# Designing a nanobody against a Streptomyces 4'-phosphopantetheinyl transferase

The target, a 4'-phosphopantetheinyl transferase: MFAPGRAASISHSAGIAVAVARGADGELPLGCDLELRPLPRAAALLVLRADEEPLLAVWSVTALFSAKESAWKALAVTDGGLRDLRASSCGDELRVGLRVDPARAVGVRVVHVGAAGVFSYVTGRDTVPG

The starting nanobody: QVQLQESGGGLVQAGGSLRLSCAASGRTDGIDKMAWFRQTPGKEREFVAAIRWSDSETLYADSVKGRLTISRGNAKNTVSLQMNVLKPDDTAVYYCAALLRREGRRTFYWGQGTQVTVSS

The site combines a hydrophobic surface (target L45, L46, F65 and W72) with acidic side chains (target D33, E35 and E69). The nanobody meets it with framework aromatics, L59 in its CDR2 loop, and R105, R106 and F108 in CDR3. Numbering is sequential along each chain, and residues are the binder's unless marked as the target's. All structures and binding outcomes here are computed predictions, not measurements.

Design 1. The substitutions are K33->F in CDR1 and G104->P and R106->T in CDR3. K33 and G104 only graze the target, whereas R106 lies against target F65, E69, W72 and L82, holding that glutamate by a salt bridge and a backbone hydrogen bond. The prediction is essentially unchanged. T106 hydrogen-bonds to target E69 through both backbone and side chain, and F33 meets target L46 and R83, perhaps offsetting the lost salt bridge.

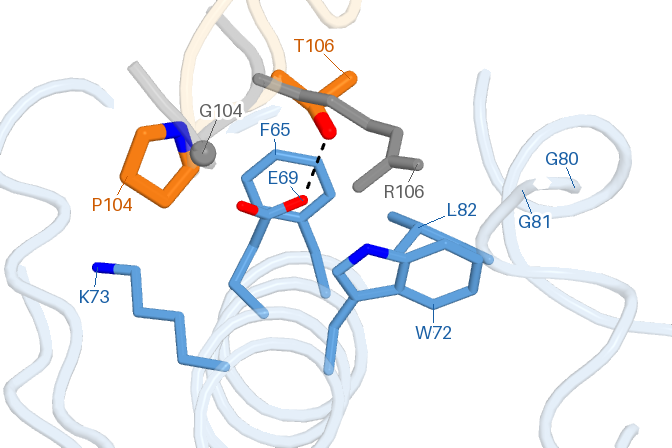
R106->T and G104->P near target F65, E69 and K73, with old side chains gray, new ones orange and target residues blue. The close-ups each come from a single predicted structure, whose polar contacts are dashed; the text follows the consensus of the predictions, so the two can differ.

Design 2. R101->N, R106->H and F108->Y all alter CDR3. R101 skims target W72, R106 pairs with target E69, and F108 rests on target L39, L46 and F65. The design comes out far behind in the prediction, with no reliable placement. Adding polarity at 108 while shortening 106 may be too costly.

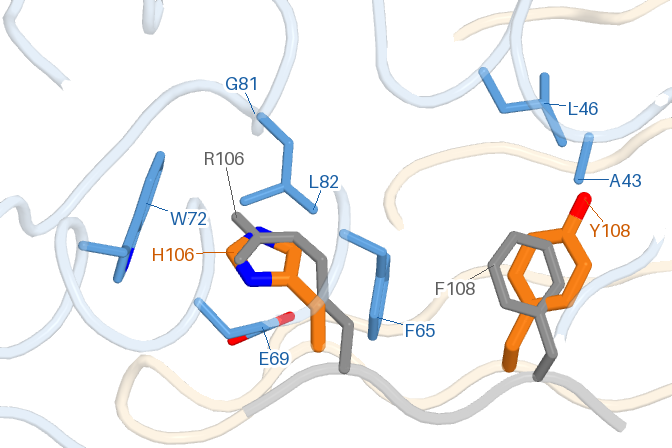
R106->H and F108->Y beside target L46, F65 and E69.

Design 3. The same positions, with the same parent contacts, receive R101->I, R106->F and F108->M. The modelled interface holds level, so the parent sequence stays. I101 meets target W72, M108 covers target L39 and L46, and F106 keeps arginine's packing partners and backbone bond. Hydrophobic packing can apparently stand in for the salt bridge.

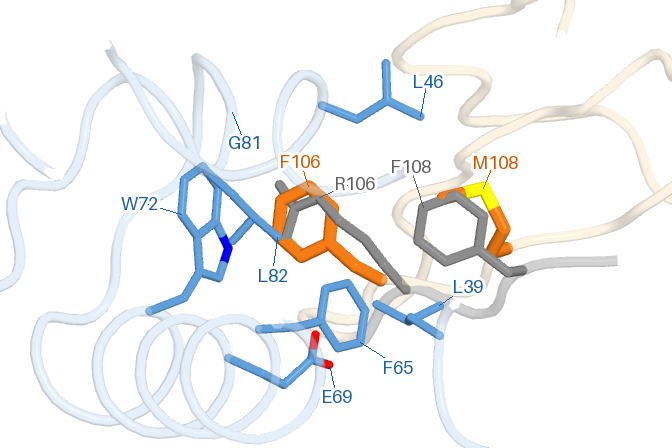
R106->F and F108->M among target L39, L46, F65 and W72.

Design 4. L59->G removes a side chain resting on target L45, while R101->I and G104->M replace residues that brush target W72. The modelled interface deteriorates sharply, and no dependable pose emerges. Since design 3 tolerates I101, lost packing at 59 or crowding at 104 seems the likelier cause.

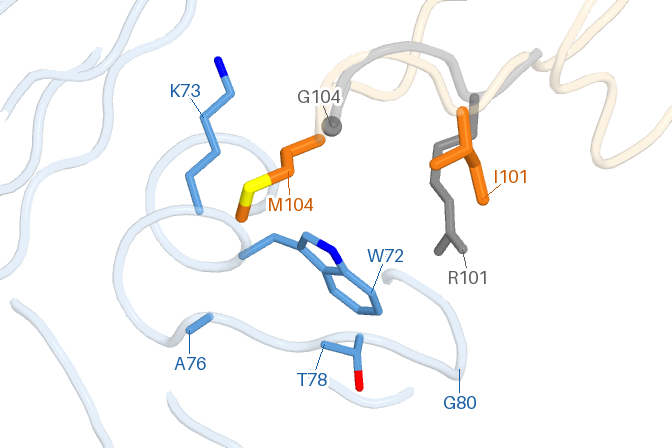
G104->M and R101->I near target W72, K73 and T78.

Design 5. R101->L and R106->S replace the arginines by target W72 and E69. This pair falls far behind in the prediction, and its position is uncertain. Serine may offer too little packing compared with threonine or phenylalanine, though its effect is not isolated.

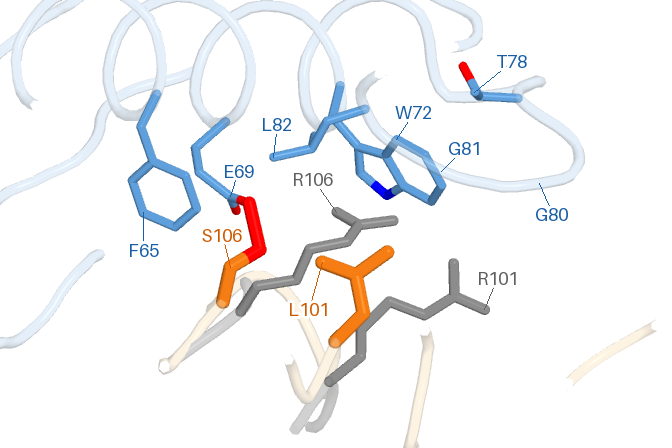
R106->S and R101->L with target F65, E69 and W72.

Design 6. K33->L, R105->K and R106->P come together. K33 grazes target L46, R106 holds target E69, and R105 forms salt bridges with target D33 and E35 and hydrogen bonds to the backbone of target H12 and L34. The modelled interface deteriorates greatly, leaving no trustworthy contacts. Proline lacks a backbone NH and restricts the loop, so it plausibly disrupts the bond to target E69.

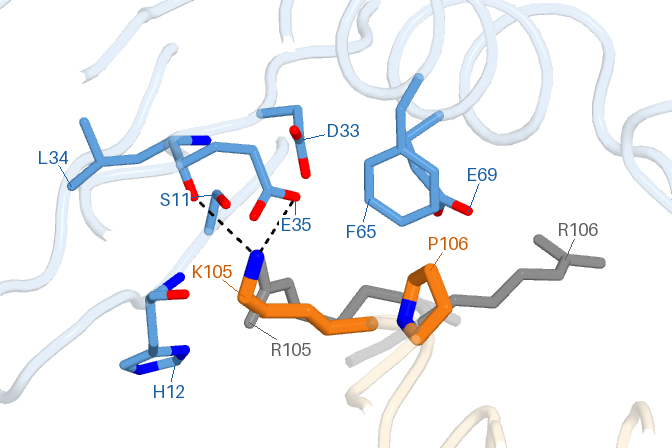
R105->K and R106->P near target D33, E35 and E69.

Design 7. L99->Q, G104->S and R105->L change light contacts with target F65 and K73, and the salt bridges to target D33 and E35. The result trails far behind in the prediction, without a settled pose. A likely reason is that leucine cannot complement those two acids.

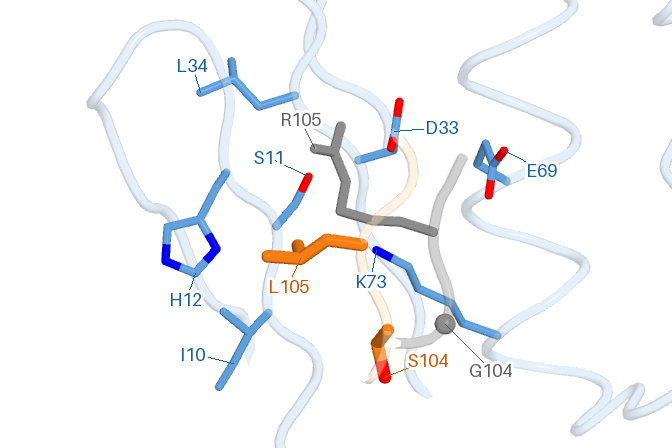
R105->L and G104->S beside target H12, D33 and K73.

Design 8. CDR2 receives R52->E, E57->D and L59->Y. Of the old residues, only L59 has a steady contact, with target L45. The modelled interface improves, and all three substitutions enter the parent sequence. Y59 spans target L45, L46 and R83, E52 just reaches that arginine, and D57 has no steady partner. K33 also engages target L46. The larger ring and the charge reversal near target R83 may both help.

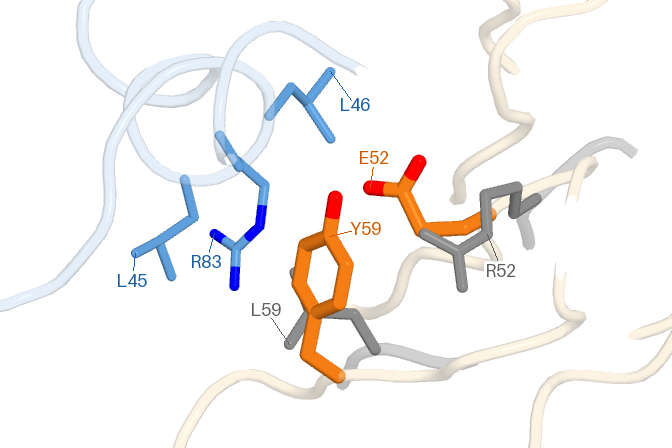
L59->Y and R52->E with target L45, L46 and R83.

Design 9. Y59->D, R106->L and F108->W replace residues lying against target L45, E69 and L46, respectively. In the prediction this design lands far behind, with no convincing docked arrangement. Aspartate probably suits the target's leucines poorly, and tryptophan may be too bulky.

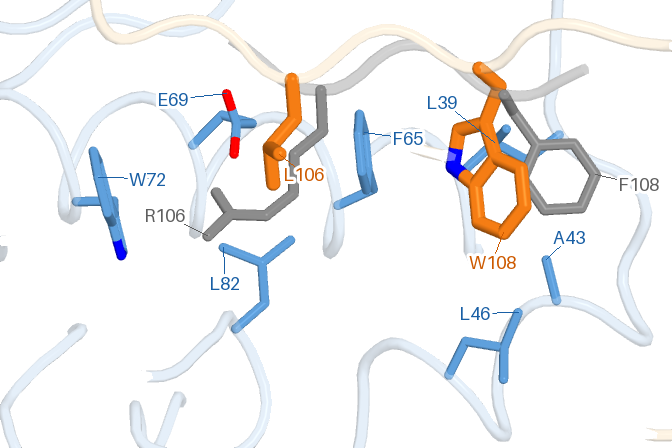
R106->L and F108->W among target L46, F65 and E69.

Design 10. The substitutions are A50->P in CDR2, R101->H and R105->D. A50 skims target L46, R101 rests on target W72, and R105 pairs with target E35. The modelled interface deteriorates severely, and the binder cannot be placed reliably. D105 would plausibly repel the target's acids, while proline could distort CDR2.

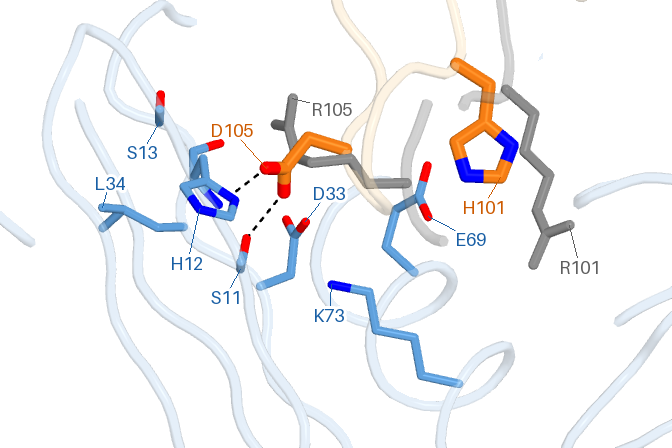
R105->D and R101->H near target H12, D33 and E69.

Design 11. G30->S changes a CDR1 residue with no steady contact, and R105->K changes the partner of target H12 and E35. The pair comes out ahead in the prediction and is carried forward. K105 forms salt bridges with both target D33 and E35 and bonds to the backbone of target H12 and L34. S30 finds no partner, so a better fit for lysine is the likelier explanation.

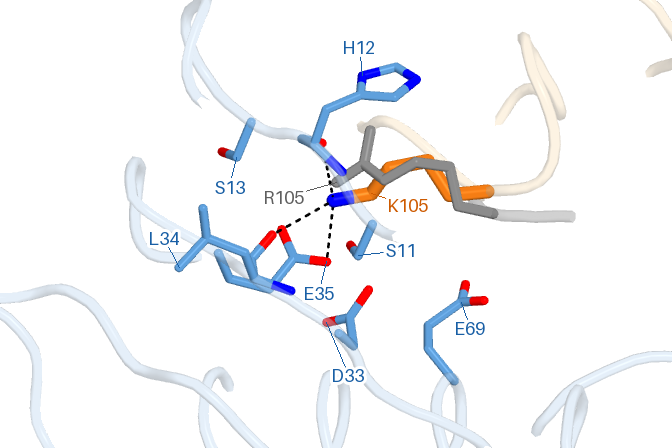
R105->K beside target H12, D33, L34 and E35.

Design 12. Next come D32->E, K33->T and G104->T. D32 grazes target G80 and G81, G104 grazes target K73, and K33 lies against target L46 and bonds to its backbone. The design comes out behind in the prediction. E32 and T33 make only faint contact, and although T104 gains a backbone bond to target K73, E103 loses its bond to target H12. The losses may outweigh the gains.

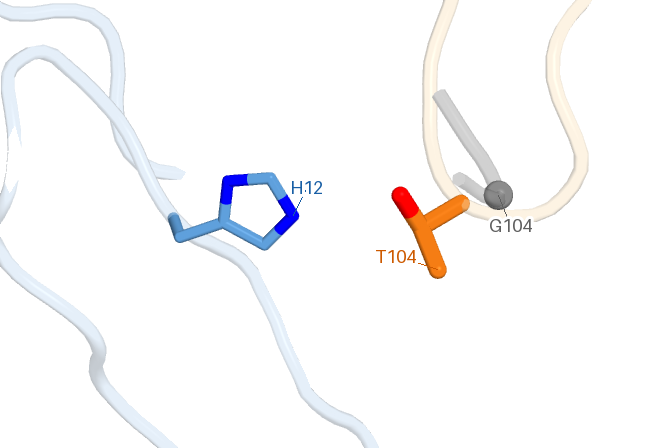
G104->T shown with target H12.

Design 13. D29->F, K33->T and R101->K replace, respectively, a CDR1 residue without a steady partner, one bonded to target L46, and one brushing target W72. The modelled interface improves, making this the parent sequence. T33 rests on target L46, while F29 and K101 gain no contacts. Nearby, D32 now meets target G81 and bonds to the backbone of target L82, suggesting that CDR1 settles more favorably.

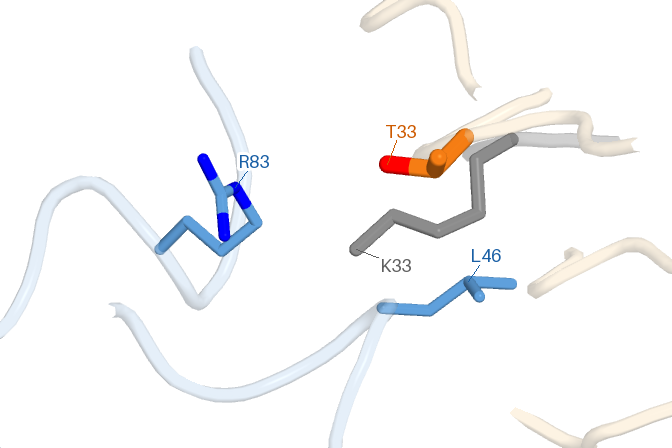
K33->T near target L46 and R83.

Design 14. Y59->R, L99->Y and R106->G are combined. Y59 hydrogen-bonds to target L45 and R83, L99 skims target F65, and R106 retains its original contacts. The design drops far behind in the prediction, and the binder shifts. Y99 reaches target F65, E69 and L82, but G106 keeps only its backbone bond, and R59 sits against positive target R83. Lost packing and charge repulsion probably both contribute.

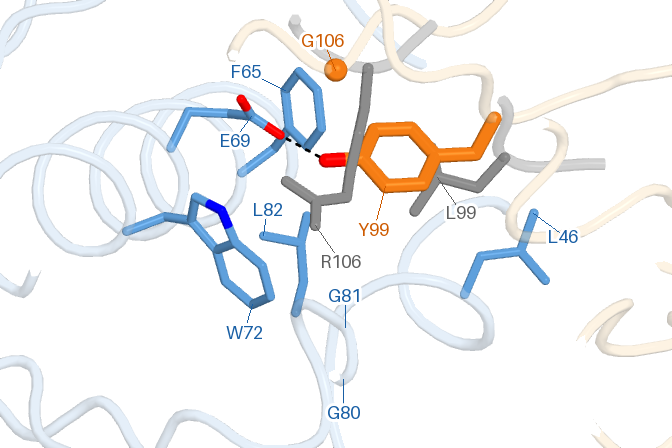
R106->G and L99->Y among target F65, E69 and L82.

Design 15. E52->I, Y59->H and K101->R alter a salt bridge to target R83, hydrogen bonds to target L45 and R83, and a faint contact with target W72. The modelled interface deteriorates. I52 and H59 still touch target R83, and R101 leans on target W72. The salt bridge and the bonds to the backbone of target L45 and L82 disappear, which may explain the decline.

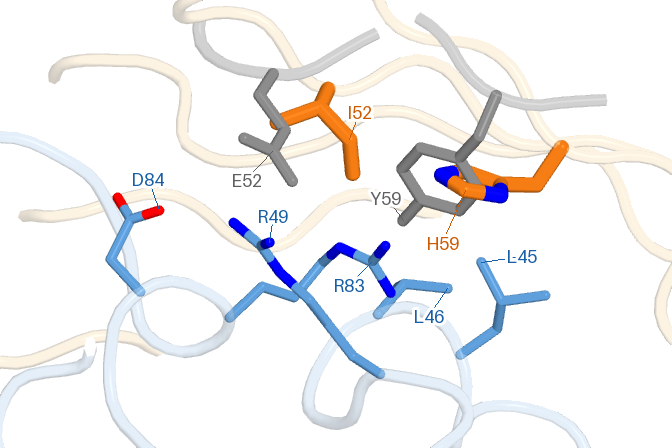
Y59->H and E52->I beside target L45, R83 and D84.

Design 13 is the best overall, far ahead of the start in the prediction. It carries D29->F, G30->S, K33->T, R52->E, E57->D, L59->Y, R101->K and R105->K.

Its sequence: QVQLQESGGGLVQAGGSLRLSCAASGRTFSIDTMAWFRQTPGKEREFVAAIEWSDSDTYYADSVKGRLTISRGNAKNTVSLQMNVLKPDDTAVYYCAALLKREGKRTFYWGQGTQVTVSS

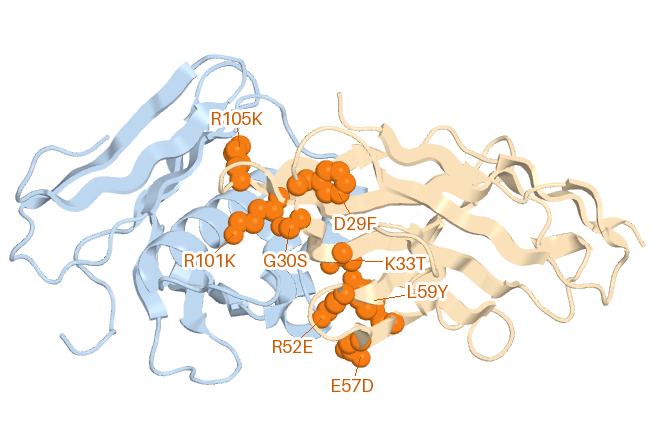
The final complex, with the target pale blue, the binder pale orange and side chains that differ from the start as orange spheres.

The predictions favor a positive residue at 105, preferably lysine, facing target D33 and E35. At 106 they favor a backbone bond to target E69 together with packing against target F65: arginine supplies both, and phenylalanine or threonine holds level in the combinations tried. Around target R83, they favor an acid at 52 and a hydrogen-bonding tyrosine at 59, with D32 reaching the adjacent backbone. Aromatic F37, F47, F108 and W110, helped by the smaller T33 and A35, cover the hydrophobic stretch from target P40 to L46.

The choices to avoid are inferred from combined substitutions: leucine or aspartate at 105; glycine, proline, serine, histidine or leucine at 106; glycine or a charged residue at 59; and rings larger than phenylalanine at 108.